Modeller: The target is a transcriptional regulator from Moraxella, possibly a single domain of it.
Target sequence: MSQRKAIFDYLMTGQTLDNQKAYKLFNMFCLPQRVSDLRLIYGIPVQSCLINLPNGKRFSSYWLERDYIAKVKAGEIESVWGANLATP
Starting nanobody, numbered sequentially along the chain: QVQLQESGGGLVQPGGSLRLSCSASGSTSSILVMGWYRQALGKQRELVANISKYGYTAYIDSVKGRFTISRDNAKNMVYLQMNSLKPEDTAVYFCNALARNIIHPDEPDFYWGQGTQVTVSS

Backbone model:
Amino acid sequence: MSQRKAIFDYLMTGQTLDNQKAYKLFNMFCLPQRVSDLRLIYGIPVQSCLINLPNGKRFSSYWLERDYIAKVKAGEIESVWGANLATP
Amino acid sequence: QVQLQESGGGLVQPGGSLRLSCSASGSTSSILVMGWYRQALGKQRELVANISKYGYTAYIDSVKGRFTISRDNAKNMVYLQMNSLKPEDTAVYFCNALARNIIHPDEPDFYWGQGTQVTVSS
């Protein structure tokens, strides 16, 4: 399973992803580049925002919108991987 | 079995505009994403912009606000409106389509046009 598909499958659960989770879950060090791949190669609308911590550290959080996830699961939006998984 | 044909390239002065068009034919119902890549002389090909069949768009940072991608699903056409062109936009622009592979769904098919030259000359 490719890193791109692994991230997509995780985001389809409705959970957020960041560099720390990507490292722990997938042994992945390059999450921002993989998110860029999802957006730019596969046309997947991954959302993001920058989170500022009280200790001065910052990180990006990534997610898919609930409406998008629901449409993919319902077969209203076909993605490279979602359409193959959700075939009724 | 998707065929792509580009048009609209040419020579333009800095600050000018061009509109690239790409028509898709063949098994177009399998197309999920269409977009544009470019390759400048001596450089690697880079993605510029894409649009999904559902209208979701993405752009590289260097073209945001200047380039607009759009799609006419009824005509299987994708357009790239390029405004405020700069010399660094000079490249061969390739239309690209990403299509579902029914047999190997984890390995989608990529299709490419022949390319159209865009030259921005000061």
Every statement about binding here, structures and outcomes alike, comes from computed predictions, not from measurements.

Researcher: The first step is Y56R, in CDR2 of the binder. What does it do?

Modeller: It is expected to reduce affinity by a large margin, so the parent stays as it is. In the parent, binder Tyr56 lies against the target's Pro45, Tyr68 and Ile77. With Arg56, the model no longer settles on a reliable placement, so there are no new contacts to read. A likely reason is that a charged, non-aromatic chain is a poor replacement for a ring on this mostly nonpolar patch.

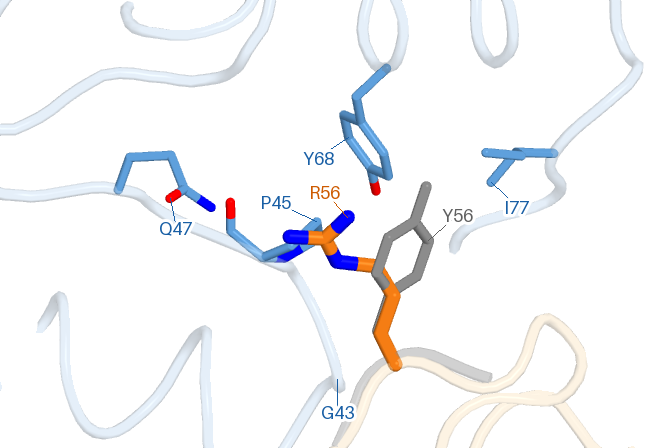
Y56R on the parent's pose, with the old side chain gray, the new one orange and the target's residues blue, including Pro45, Tyr68 and Ile77. Only one of the repeated predictions is pictured each time, with dashes for its possible hydrogen bonds; the text goes by what most predictions agree on, which may be fewer bonds.

Researcher: Next is N50E, also in CDR2. How does Glu50 compare with Asn50?

Modeller: It underperforms badly in silico, and the parent is kept. The side chain of Asn50 hydrogen-bonds to the backbone of target Arg39 and Leu40, and also packs against Leu40. Glu50 leaves the complex without a trustworthy pose. Glutamate is longer and negatively charged, which may be enough to upset such a close polar fit.

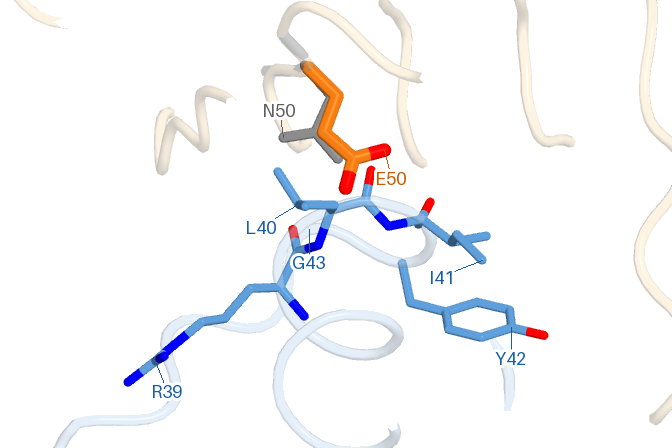
N50E on the parent's pose, near target Arg39, Leu40 and Ile41.

Researcher: S52D puts a negative charge elsewhere in CDR2. Does the parent change?

Modeller: No, a large predicted loss rules it out. Ser52 makes only slight contact with target Gly43, so little direct binding is at stake, yet the Asp52 variant has no dependable pose. The contacts don't explain so large a drop; the added charge may be unwelcome here.

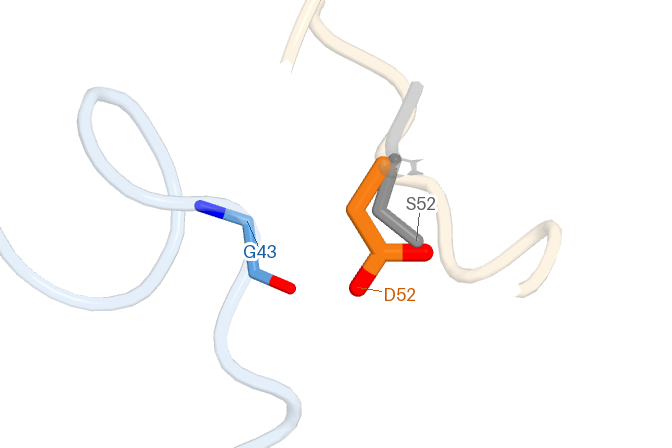
S52D on the parent's pose, beside target Gly43.

Researcher: Moving to CDR3, what about P105H?

Modeller: Predicted affinity is essentially unchanged, and the parent is retained. Pro105 sits at the rim of the interface, lightly touching target Val80 and Trp81, and His105 does the same. With so little contact before or after, a neutral result is unsurprising.

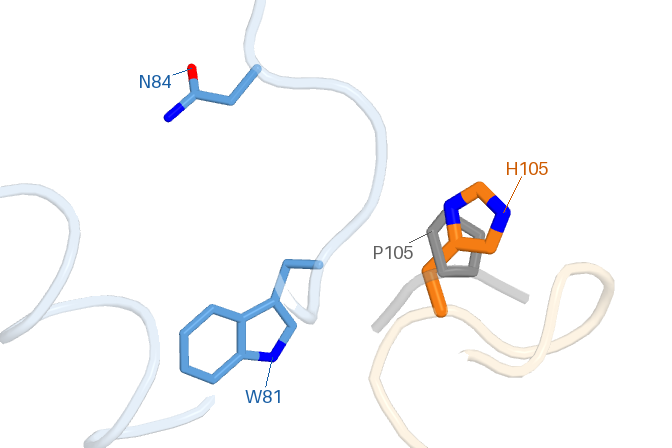
P105H, with target Trp81 and Asn84 drawn.

Researcher: Now two substitutions together, Y54R in CDR2 and F110I in CDR3. What is the verdict?

Modeller: The pair is expected to reduce affinity severely, so neither is carried forward. Tyr54 packs on target Ile77 and Glu78 and hydrogen-bonds to the backbone of Glu78, while Phe110 packs on target Ile41. Neither replacement has a confidently modelled position. Both changes remove an aromatic ring, but this step can't say which one does the damage.

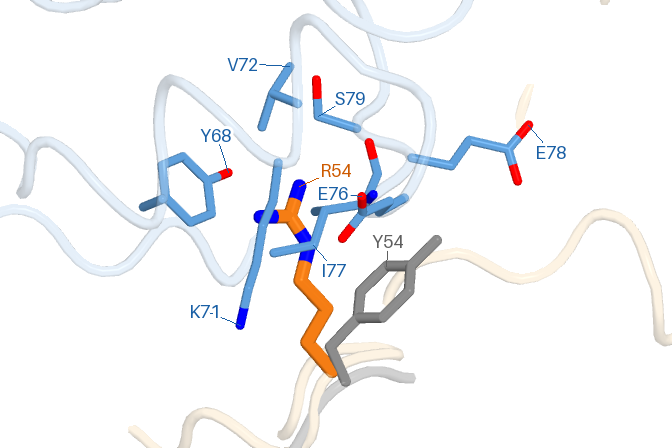
Y54R from the paired substitution, on the parent's pose, near target Ile77 and Glu78.

Researcher: Y54F keeps the ring at position 54 and removes only the hydroxyl. Is that tolerated?

Modeller: Not in the predictions: there is a plain loss, and Tyr54 stays in the parent. Phenylalanine could still pack, but it can't make the side-chain hydrogen bond that Tyr54 offers the backbone of target Glu78. That missing bond probably contributes, though the variant's placement is too uncertain to confirm it.

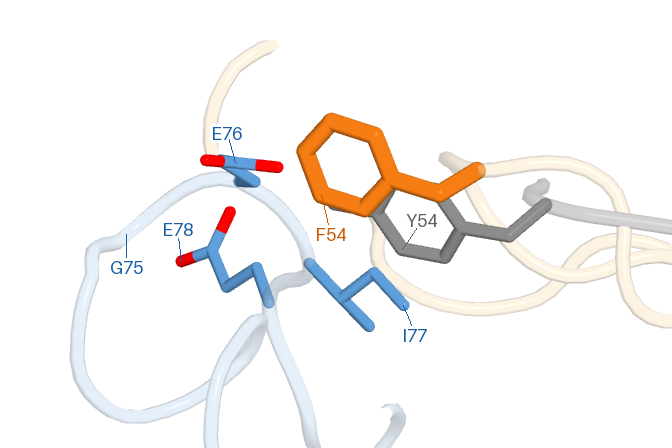
Y54F, near target Glu76, Ile77 and Glu78.

Researcher: The following step joins L32P in CDR1 with P105H in CDR3. How does the pair fare?

Modeller: It outperforms the parent in silico, and the double variant becomes the new parent. Leu32 packs on target Glu78 and Val80; Pro32 keeps both and adds Ser79. His105 still makes only light contact, now with target Lys5 and Trp81. Elsewhere, binder Ser30 gains a hydrogen bond to Glu78 and Tyr54 shifts its bond to the backbone of Glu76, while Lys53 loses its salt bridge with Glu78. P105H was neutral alone in the starting design, which hints that L32P matters more, but L32P is never tested by itself.

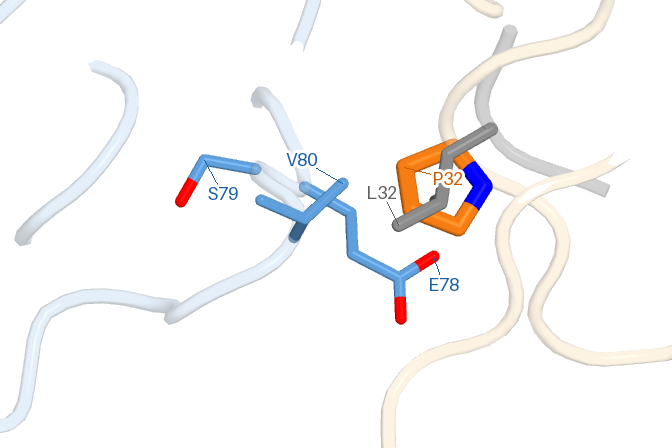
L32P from the paired substitution, near target Glu78, Ser79 and Val80.

Researcher: From that parent, R100P in CDR3. What changes?

Modeller: There is a large predicted gain, and Pro100 joins the parent. Arg100 packs on target Val80 and Gly82; Pro100 keeps those contacts and adds Trp81. A compact nonpolar residue plausibly suits this surface better than a long charged one. Nearby in CDR3, the backbone of Asp106 now hydrogen-bonds to target Ser2, and Glu107 packs on Ser2. Asn50 trades its bond to the Arg39 backbone for one to the Ile41 backbone.

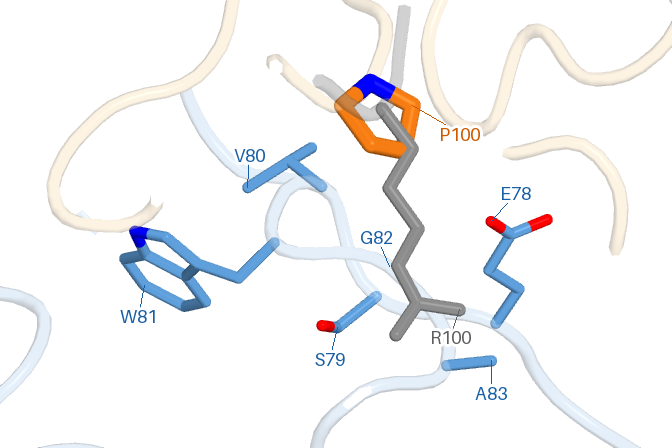
R100P, near target Val80, Trp81 and Gly82.

Researcher: V33I adds just one carbon in CDR1. Does it matter?

Modeller: Apparently a great deal, as it falls far behind the parent, which keeps Val33. That valine packs on target Tyr42 and Val80. Isoleucine is equally nonpolar, so its extra bulk is the likeliest difference, but without a confident pose the clash can't be pinned down.

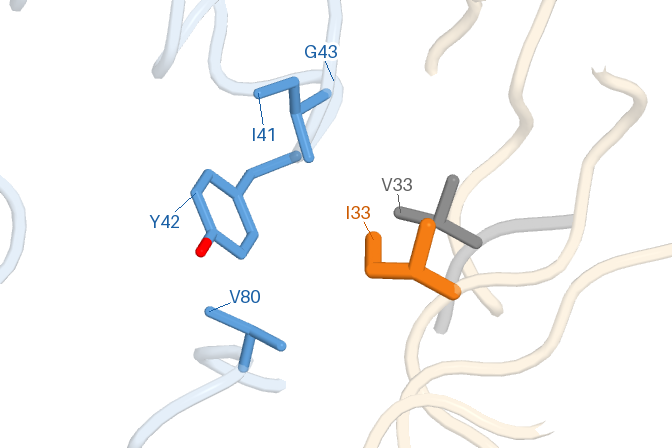
V33I, near target Tyr42 and Val80.

Researcher: What about E107I in CDR3?

Modeller: It is expected to weaken binding greatly, and the parent stands. Glu107 forms a salt bridge with target Arg4, hydrogen-bonds to Ser2 and Tyr42, and packs on Ser2. Isoleucine has neither the charge nor the polar group for those interactions, which fits the failure to find a reliable pose.

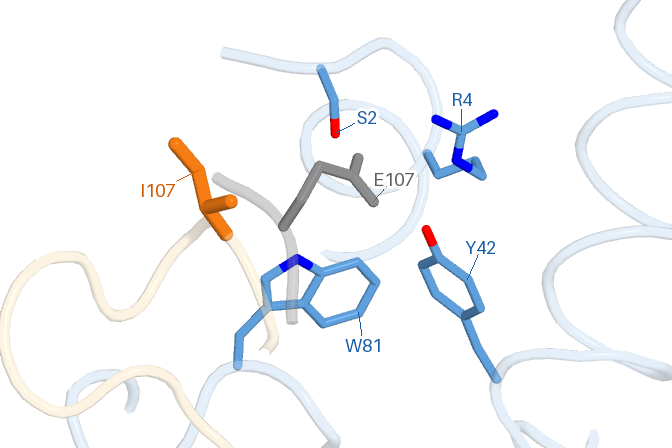
E107I on the parent's pose, near target Ser2, Arg4 and Tyr42.

Researcher: Another pair: Y56D in CDR2 and A99V in CDR3.

Modeller: A severe predicted loss, with the parent unchanged. Tyr56 now packs on target Arg39, Gly43, Ile44 and Pro45, whereas Ala99 only grazes Val80. No confident arrangement emerges for the double variant. Losing the Tyr56 ring is a plausible cause, but the larger residue at 99 could share the blame.

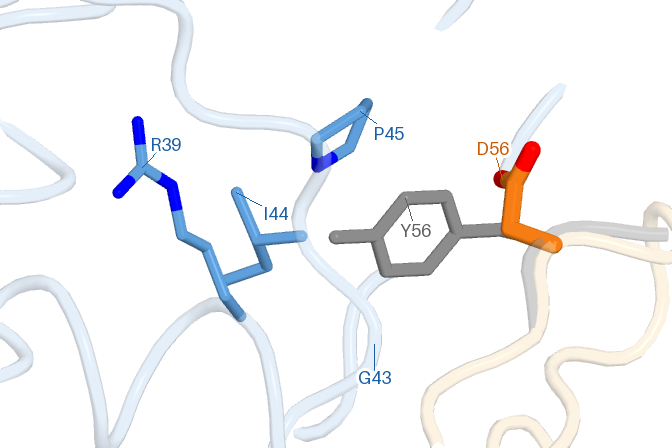
Y56D from the paired substitution, on the parent's pose, near target Arg39, Gly43, Ile44 and Pro45.

Researcher: A99S tests position 99 alone. What does the model show?

Modeller: The variant drops far below the parent, so Ala99 remains. The binder shifts on the target, and Ser99 finds no lasting contact there. Ser30 loses its bond to target Glu78, and Pro32 no longer packs on Glu78 or Ser79. Some contacts appear in exchange, such as Val33 and Asn50 on Leu40, but they don't make up for it. Ala99 itself touches little, so perhaps the added polarity is poorly tolerated in its surroundings.

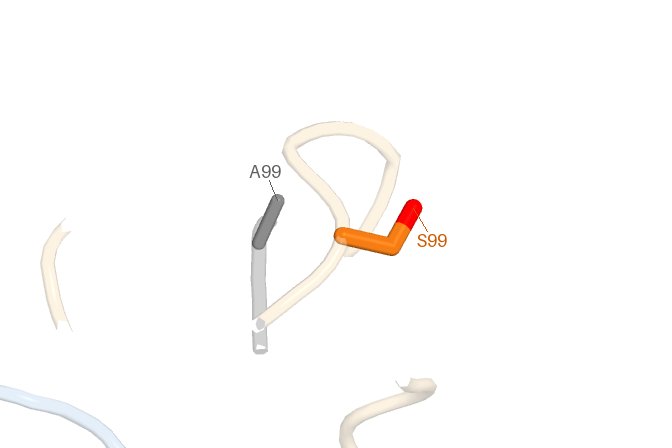
A99S, with the old binder laid onto the new pose and no target residue close enough to draw.

Researcher: Next, Y56L in CDR2 with P108L in CDR3. Can leucine serve at both?

Modeller: Not according to the predictions, which put the pair far behind; the parent holds. Tyr56 has the packing just described, and Pro108 packs on target Tyr42 and Val80. Leucine is nonpolar but has no aromatic ring, which may hurt at 56. Still, the step doesn't separate the two changes, and the variant's pose is unreliable.

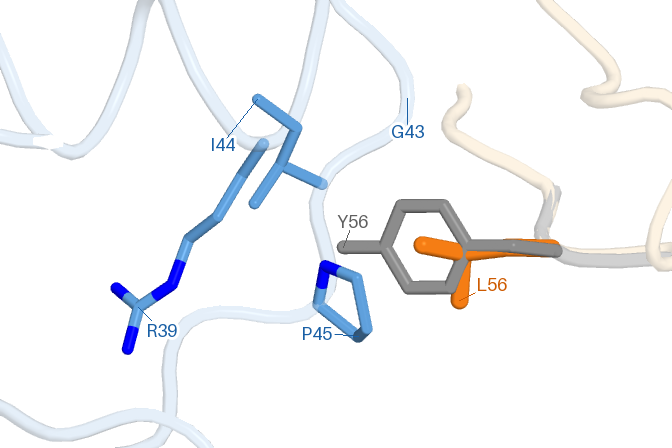
Y56L from the paired substitution, on the parent's pose, near target Arg39, Gly43, Ile44 and Pro45.

Researcher: S52A returns to position 52. Where does it land?

Modeller: Ahead of the parent, with a predicted gain that makes Ala52 part of the new one. Like Ser52, Ala52 makes only faint contact with target Gly43. The differences lie next door: Tyr54 now hydrogen-bonds to the backbone of Gly43, and Tyr56 to that of Arg39. Asn50 gives up its bond to the Ile41 backbone, and Pro100 its packing on Val80. A small, nonpolar residue may let the neighbouring tyrosines settle better.

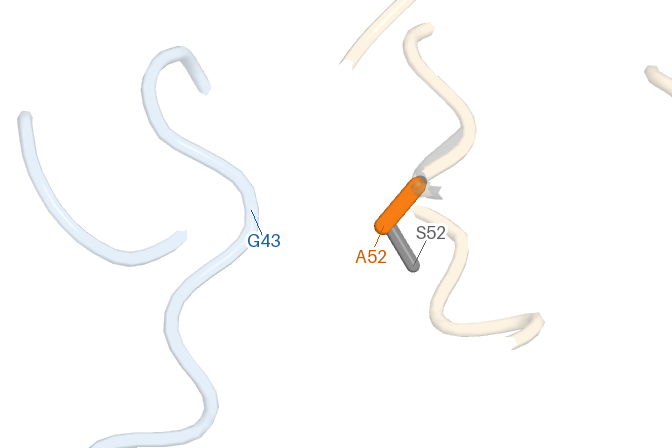
S52A, beside target Gly43.

Researcher: Then Y54L, from this latest parent?

Modeller: It is a large step backwards in silico, and Tyr54 is kept. The tyrosine packs on target Pro45, Tyr68 and Ile77 and bonds to the Gly43 backbone; Leu54 retains only Ile77. Tyr56 also loses its bond to the Arg39 backbone. Leucine lacks both ring and hydroxyl, so losses in packing and hydrogen bonding fit the result.

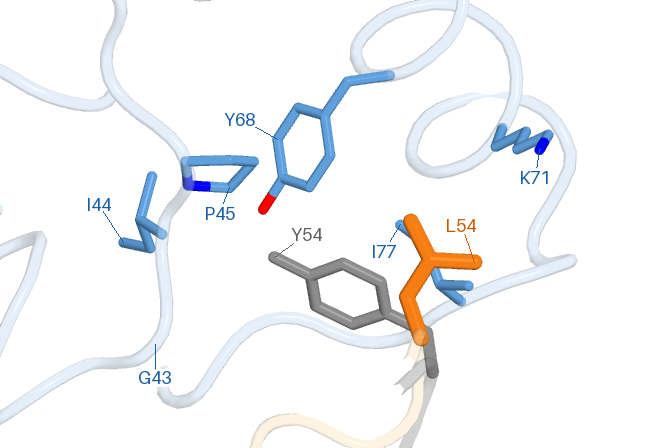
Y54L, near target Gly43, Pro45, Tyr68 and Ile77.

Researcher: And S30H, in CDR1?

Modeller: No meaningful change is predicted, so the parent keeps Ser30. Both Ser30 and His30 hydrogen-bond to target Glu78. The histidine variant also gains packing by Pro100 on Val80 and Phe110 on Tyr42, with no clear benefit overall.

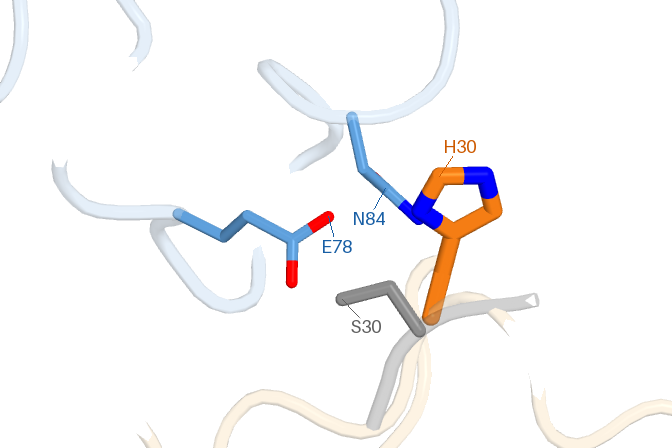
S30H, near target Glu78 and Asn84.

Researcher: Which design stands as the overall best?

Modeller: The parent from the S52A step, carrying L32P/S52A/R100P/P105H. It is predicted to be far better than the start, with a confidently modelled interface.
Final design: QVQLQESGGGLVQPGGSLRLSCSASGSTSSIPVMGWYRQALGKQRELVANIAKYGYTAYIDSVKGRFTISRDNAKNMVYLQMNSLKPEDTAVYFCNALAPNIIHHDEPDFYWGQGTQVTVSS

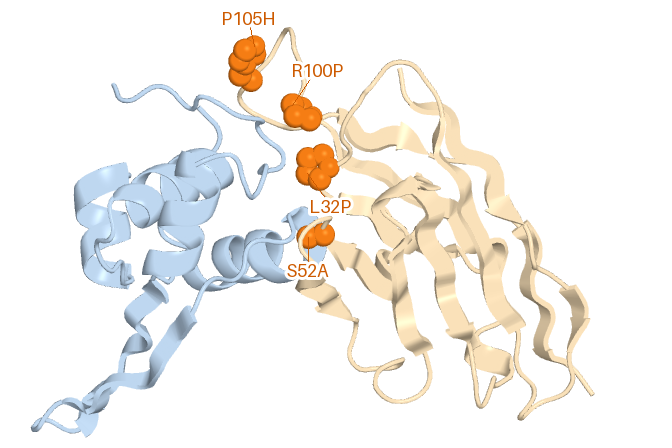
The whole final complex, target pale blue and binder pale orange, with side chains that differ from the start as orange spheres.

Researcher: So what does this target want from a binder?

Modeller: The predictions favor tyrosine at 54, where a ring and a hydroxyl both seem useful: Phe and Leu each lose ground alone, and Arg fails alongside F110I. Tyrosine also looks best at 56, reaching target Arg39, Gly43 and Pro45. Arg fails there alone; Asp and Leu fail only in pairs, so their evidence is weaker.

Keep Asn50 for its side-chain bond to the target's backbone, now at Leu40, and avoid Glu there. Keep Glu107, whose acidic side chain pairs with target Arg4 and bonds to Ser2 and Tyr42. Around target Val80 to Gly82, compact nonpolar residues do well: Pro100 has clear support, while Pro32 was tested only alongside P105H. Val33 should not grow to Ile.

Positions with little contact still count. Small, nonpolar Ala is favored at 52, where Asp does badly, and at 99, where Ser does. By contrast, 30 tolerates Ser or His, and 105 accepted Pro or His in the starting design. Whether any of these designs truly binds remains unknown.